The starting design was a 79-residue helical minibinder directed against a copper chaperone from Sphingomonas koreensis. All structures and changes in binding described here were computed, and none was checked by experiment.

Target sequence, possibly a single domain: MVHFHIPDMTCGSCARAVIKAVQSVDPEACIETDPPARTVRVESVADVSALLAVLGEAGYPAERRPEATAG

Starting binder sequence: SRREEERFYRNALRNIVDVAYEDGKSPDEIVRIVNRAVARIARRMRPSNEFLDELKELLREVASPEVYERVKAFIERLQ

Structure prediction before any mutation:
Amino acid sequence: MVHFHIPDMTCGSCARAVIKAVQSVDPEACIETDPPARTVRVESVADVSALLAVLGEAGYPAERRPEATAG
Amino acid sequence: SRREEERFYRNALRNIVDVAYEDGKSPDEIVRIVNRAVARIARRMRPSNEFLDELKELLREVASPEVYERVKAFIERLQ
């Protein structure tokens, strides 16, 4: 599980574009977006560097964040 | 929690199916993608038969009849 902060992901339509970008490199990626928090959780077999690259190319530069604890 | 995990994977599977259709993938490709996603989900969370039934209901709503019957058959082998 990888967590990203995506400052430009401000709404639902932006979140859909983020999902499509990730799934272009891993069609089976499991993704949860939180546009109010500007965060995304991704479970994928793709390398983190590949995810960062495709997000940047789509117009949504991302920063990897530490995994949030359940507490 | 288990319920949050189930919501995550159910919503994720819906997105996988929707994007595959939006991208114009063939029925064979969609079945392959969905079956691989379900297998990955099963390894990660070890779903109950009740949750697998919920996934079949979701797939009946969002997939074509051909794709649905094929992915349903795969899920039933997990049960």

The binder met the target with its first two helices. On helix 1, Phe8, Tyr9 and Ala12 gathered around Cys30 on a target strand, and Ile16 lay against Glu28 in the preceding target loop. Further along, Asn15 and Val19 rested on a target helix, whose Arg16 and Lys20 were met by the binder's acidic Asp18 and Glu22. From helix 2, Ile33, Arg36 and Arg40 covered the target loop from Asp26 to Glu28, while Arg44 paired with target Glu43.

## Step 1: Ala12Gly

Ala12Gly removed a helix 1 methyl group that had rested on target Cys30. With this edit present, the binder's hold on the target was predicted to tighten, and the variant became the best design so far. Gly12 only grazed target Cys30 and Ile31, and binder Tyr9 lost its hydrogen bond to target Glu43. Glycine usually costs helix stability, but here it may have let the helix settle closer to the strand.

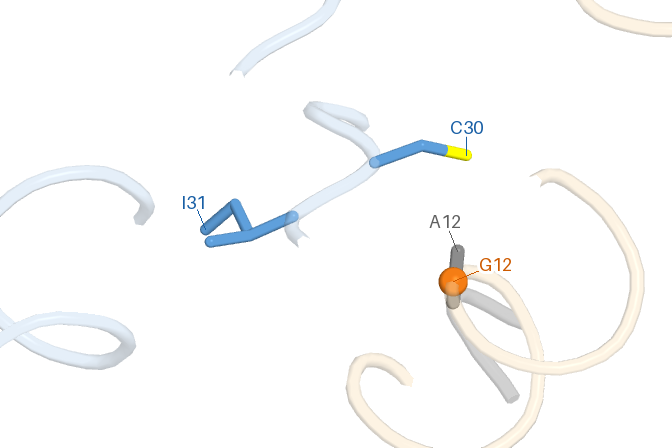
Ala12Gly is shown with the old side chain in gray, the new one in orange, and target Cys30 and Ile31 in blue. In every panel, a dashed line is a polar contact in that particular model; only those that persist from model to model count as bonds in the text.

## Step 2: Ala37Lys

Ala37Lys lengthened a helix 2 residue that had touched target Glu28. Against the best design so far, the variant's computed binding was judged far worse, and it was discarded. No reliable bound arrangement emerged. Although lysine complements an acidic loop in charge, this position probably had little room for a long or polar side chain.

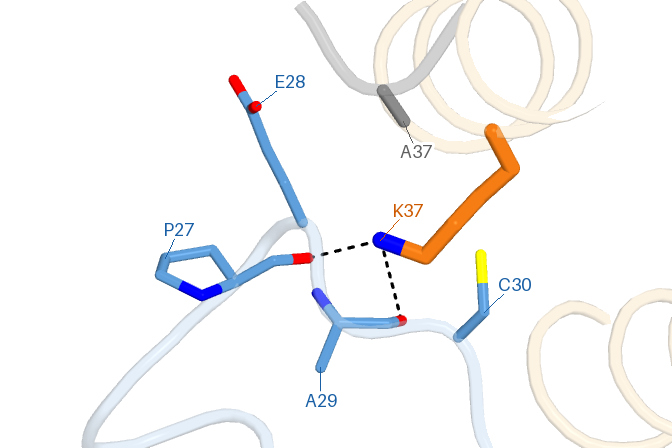
Ala37Lys is shown beside target Pro27, Glu28, Ala29 and Cys30.

## Step 3: Ile16Lys/Glu22Asp/Ala37Ser

Binder Ile16 had contacted target Glu28 and Ala29, Glu22 had paired with target Arg16 and Lys20, and Ala37 had touched target Glu28. When Ile16Lys/Glu22Asp/Ala37Ser was applied, contact with the target was expected to weaken greatly, and the edits were dropped. The binder could not be placed with confidence. Polar groups pressed against the loop and a shorter acid could both have contributed, but their effects were not separated.

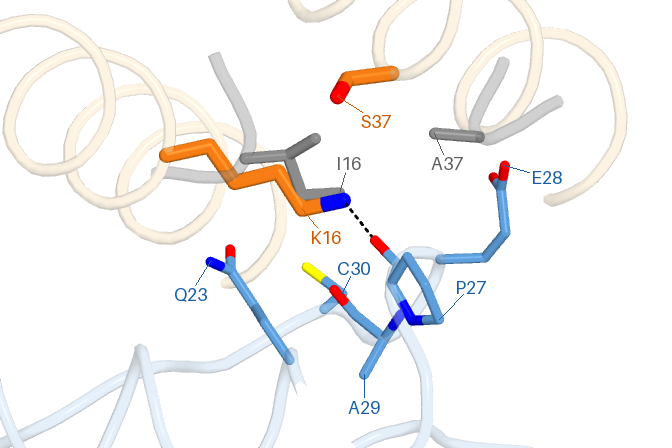
Ile16Lys and Ala37Ser are shown with target Gln23 and Pro27 through Cys30.

## Step 4: Asn11Arg/Ile33Arg/Asp53Asn

Binder Asn11 and Asp53 had made no lasting target contact, and Ile33 had only brushed target Pro27 and Glu28. For binding the target, Asn11Arg/Ile33Arg/Asp53Asn was predicted to be beneficial, and all three edits were carried forward. Arg11 formed a salt bridge with target Glu32, Arg33 lay against target Pro27, and Asn53 stayed out of the interface. The long arginines plausibly reached surface that their predecessors could not, although no edit was tested alone.

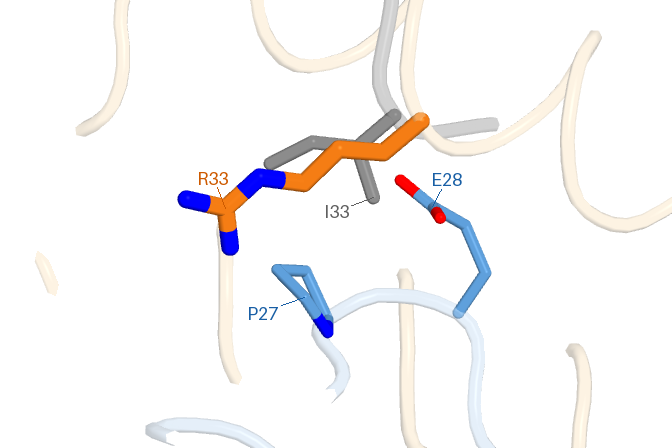
Ile33Arg is shown next to target Pro27 and Glu28.

## Step 5: Leu55Ile

The binder was altered by Leu55Ile, at a helix 3 position without sustained target contact. Its modelled grip stayed about as it was, and leucine was retained. Isoleucine did not engage the target either, which fits a conservative exchange outside the interface.

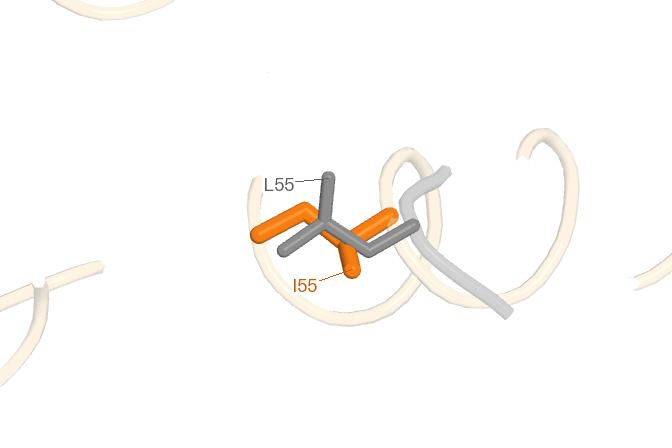
Leu55Ile is shown with no target residue close enough to draw.

## Step 6: Glu61Arg

Glu61Arg reversed the charge of another helix 3 residue that had not engaged the target. With the edit in place, the binder's hold was predicted to remain much the same, and it was not adopted. Arg61 likewise found no partner, suggesting that this charge mattered little to the interface.

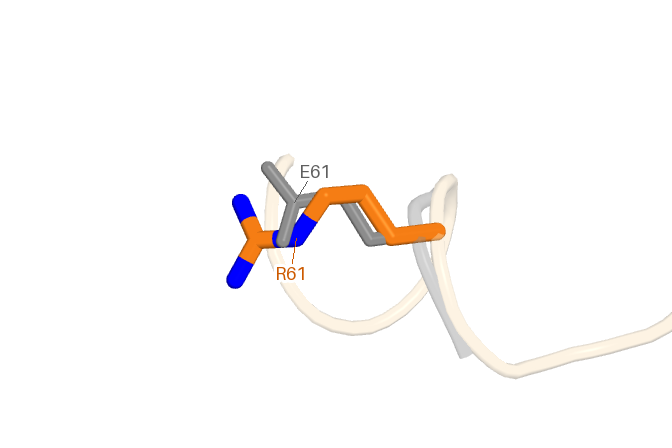
Glu61Arg is shown with no target residue within drawing range.

## Step 7: Phe8Tyr

Phe8Tyr added a hydroxyl to a binder ring nestled among target Met1, Cys30, Ile31, Glu32, Arg41 and Glu43. Compared with the best design so far, the variant had far worse predicted binding and was rejected. Tyr8 gained hydrogen bonds to the backbone of target Cys30 and Glu43 but no longer packed against Ile31. The hydroxyl may have shifted the ring, or cost more to strip of water than the new bonds repaid.

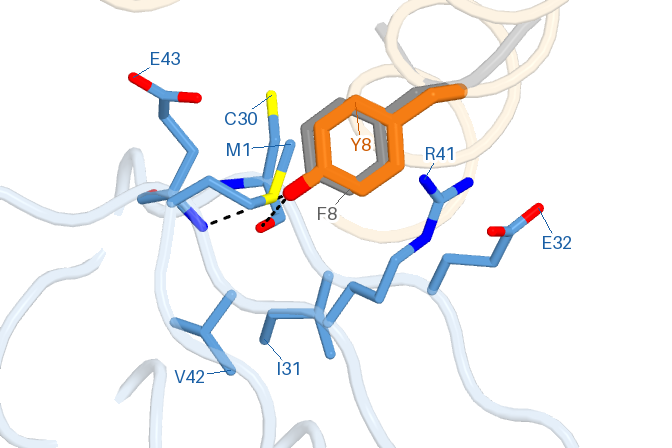
Phe8Tyr is shown among target Met1, Cys30 through Glu32, and Arg41 through Glu43.

## Step 8: Glu6Leu

Glu6Leu replaced a helix 1 acid that had no stable partner on the target. When it was applied, binding was expected to strengthen, and the edit joined the best design so far. Leu6 had no stable partner either, while binder Ala37 eased away from target Glu28 and binder Arg40 lost its hydrogen bond to that residue's backbone. The contacts did not explain the gain.

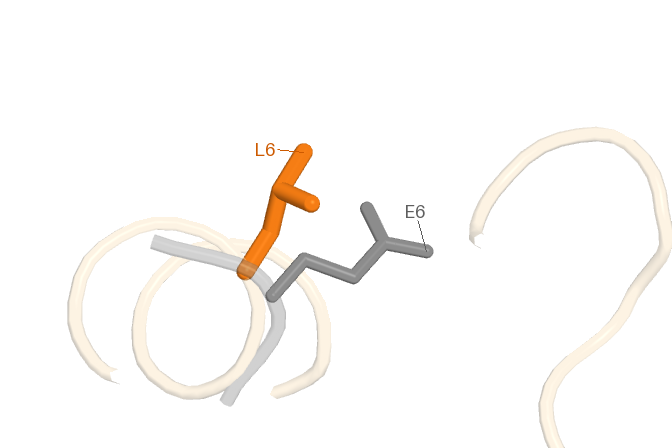
Glu6Leu is shown with no target residue near enough to appear.

## Step 9: Ile16Leu/Asp18Tyr/Asp23Phe

Binder Ile16 had rested on target Glu28, Asp18 had paired with target Arg16, and Asp23 had skimmed target Lys20. As far as predicted binding went, Ile16Leu/Asp18Tyr/Asp23Phe was detrimental, and it was set aside. Leu16 still met target Glu28 and Phe23 leaned on target Lys20, but Tyr18 held no contact.

Elsewhere, binder Val19 traded target Gln23 for Ile19, and binder Arg36 gained a salt bridge to target Glu28. Binder Phe8 and Glu22 lost target Ile31 and Lys20, respectively. These scattered changes suggested that the edits together had seated helix 1 less favorably.

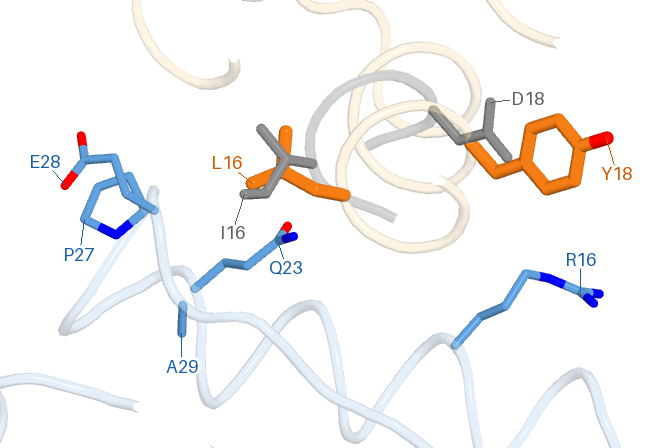
Ile16Leu and Asp18Tyr are shown with target Arg16, Gln23 and Pro27 through Ala29.

## Step 10: Arg11Asn/Arg33Ile/Arg44Met

The binder was altered by Arg11Asn/Arg33Ile/Arg44Met, which removed arginines contacting target Glu32, Pro27 and Glu43, respectively. Its computed grip loosened sharply, and the arginines were kept. Asn11 lost the salt bridge, Ile33 only brushed the loop, and Met44 touched target Glu43 without pairing with its charge. Binder Arg7 also parted from target Glu32. New contacts from binder Arg40 and Ile41, to target Glu28 and Cys30 respectively, apparently could not offset the combined loss of charge pairs.

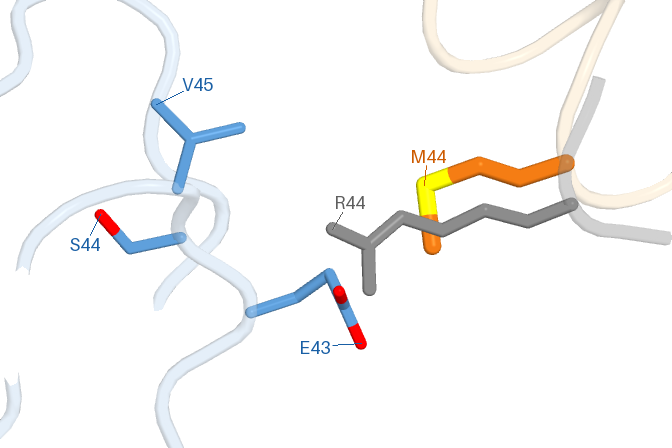
Arg44Met is shown beside target Glu43, Ser44 and Val45.

## Step 11: Arg7Tyr/Phe8Glu/Arg36His

Binder Arg7 had paired with target Glu32 near the like-charged target Arg41, Phe8 had covered the strands around target Cys30, and Arg36 had lain on target Glu28. With Arg7Tyr/Phe8Glu/Arg36His present, the hold was predicted to loosen greatly, and the variant was abandoned. No dependable complex was obtained. Placing an acid in the ring's site, near target Glu32 and Glu43, was a plausible cause but was not isolated.

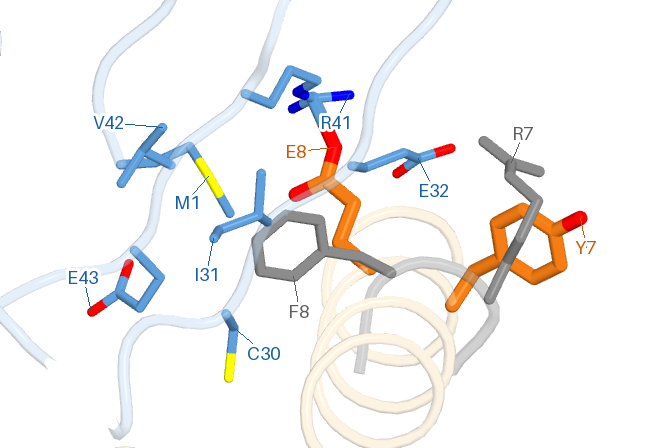
Phe8Glu and Arg7Tyr are shown with target Met1, Cys30 through Glu32, and Arg41 through Glu43.

## Step 12: Ile16Met

Ile16Met put a flexible, unbranched chain where the binder's isoleucine had met target Glu28. Set against the best design so far, its modelled binding was judged worse, and isoleucine stayed. Met16 kept that contact, but binder Arg7 moved away from target Glu32 and Arg41, and binder Phe8 lost target Ile31. Isoleucine's compact, beta-branched shape may therefore have helped to position the whole helix.

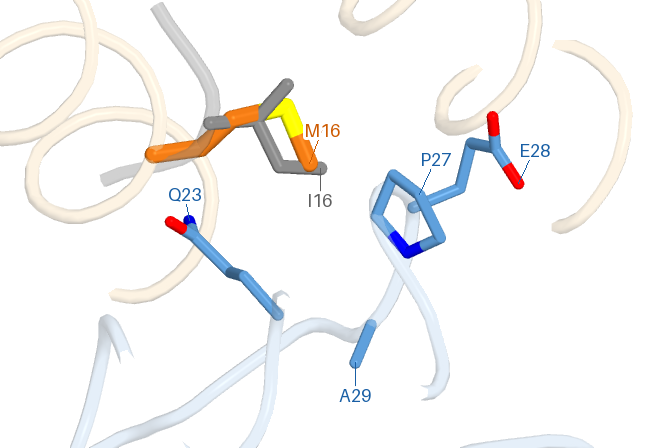
Ile16Met is shown near target Gln23, Pro27, Glu28 and Ala29.

## Step 13: Arg7Gln/Glu22Asp/Arg44Tyr

All three binder residues had formed salt bridges: Arg7 with target Glu32, Glu22 with target Arg16 and Lys20, and Arg44 with target Glu43. Once Arg7Gln/Glu22Asp/Arg44Tyr was applied, contact was expected to weaken severely, and the edits were not kept. Gln7 disengaged, the shorter Asp22 reached only target Lys20, and Tyr44 merely grazed target Glu43 and Val45. Binder Phe8 also lost target Ile31. Breaking several charge pairs at once probably accounted for the decline.

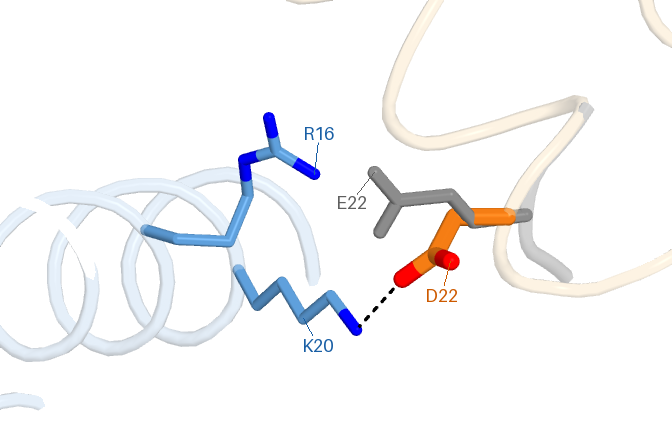
Glu22Asp is shown with target Arg16 and Lys20.

## Step 14: Arg7His/Val19Glu/Ala37Arg

Binder Arg7 had paired with target Glu32, Val19 had sat against target Lys20 and Gln23, and Ala37 had lightly touched target Glu28. For binding, Arg7His/Val19Glu/Ala37Arg was computed to be highly detrimental, and it was discarded. The binder's position on the target became uncertain. Crowding at position 37 would be consistent with step 2, although the other edits may also have contributed.

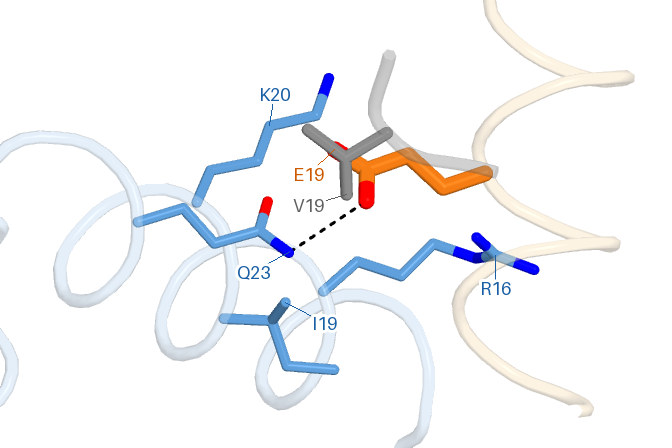
Val19Glu is shown against target Arg16, Ile19, Lys20 and Gln23.

## Step 15: Ile16Gln/Glu22Gln/Arg40Asn

The binder was altered by Ile16Gln/Glu22Gln/Arg40Asn. Ile16 had touched target Glu28, Glu22 had bridged target Arg16 and Lys20, and Arg40 had paired with target Asp26 and Glu28 while resting on target Val45. The predicted grip was greatly loosened, and the edits were dropped. No trustworthy arrangement was available to inspect, but neutral amides would presumably have sacrificed both charge pairing and nonpolar packing.

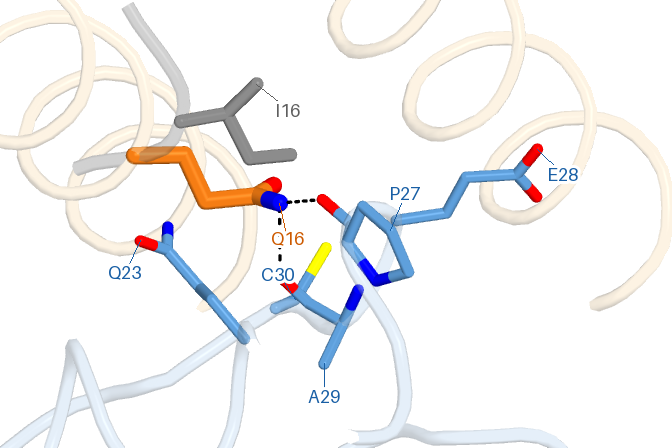
Ile16Gln is shown beside target Gln23 and Pro27 through Cys30.

## Step 16: Asp18Ser

Asp18Ser removed a binder acid that had paired with target Arg16. With this edit present, the hold was expected to stay about the same, and aspartate was retained. Ser18 made no lasting contact. The lost salt bridge may have been dispensable because binder Glu22 also engaged target Arg16.

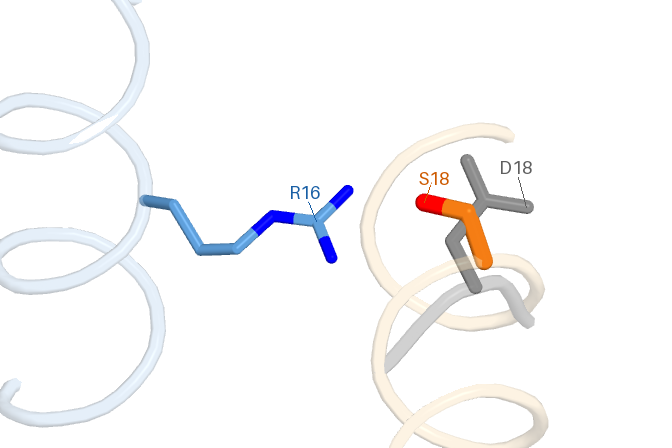
Asp18Ser is shown next to target Arg16.

## The resulting design

The best design overall arose in step 8 and carried Glu6Leu/Asn11Arg/Ala12Gly/Ile33Arg/Asp53Asn. It was predicted to bind far better than the starting design. Its confidently modelled interface again included the hydrogen bond from binder Tyr9 to target Glu43, along with one from binder Asn15 to the backbone of target Ile31.

Final binder sequence: SRREELRFYRRGLRNIVDVAYEDGKSPDEIVRRVNRAVARIARRMRPSNEFLNELKELLREVASPEVYERVKAFIERLQ

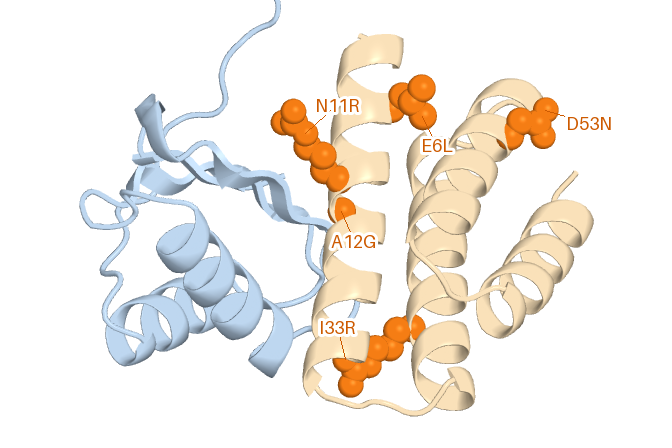
The whole final complex is shown with the target in pale blue, the binder in pale orange, and side chains that differ from the start as orange spheres.

## What the target favored

Against the target's strands, the predictions favored phenylalanine at binder position 8 and glycine over alanine at 12. Against the loop around target Glu28, they favored isoleucine at 16 and a small alanine at 37. Each of these preferences had support from a single edit.

Around this center, they favored long, charged binder side chains: arginines at 7 and 11 for target Glu32, at 44 for target Glu43, and at 33, 36 and 40 along the acidic loop, with glutamate at 22 spanning target Arg16 and Lys20. That evidence came from combined edits, so individual contributions remained uncertain. Leucine at binder position 6 helped predicted binding for no evident reason, whereas the exchanges at 18, 55 and 61 mattered little.

The predictions argued against a hydroxyl or charge at binder position 8, long basic residues at 37, any tested replacement of Ile16, and removing several salt bridges together. New hydrogen bonds did not by themselves improve modelled binding when they came at the expense of packing.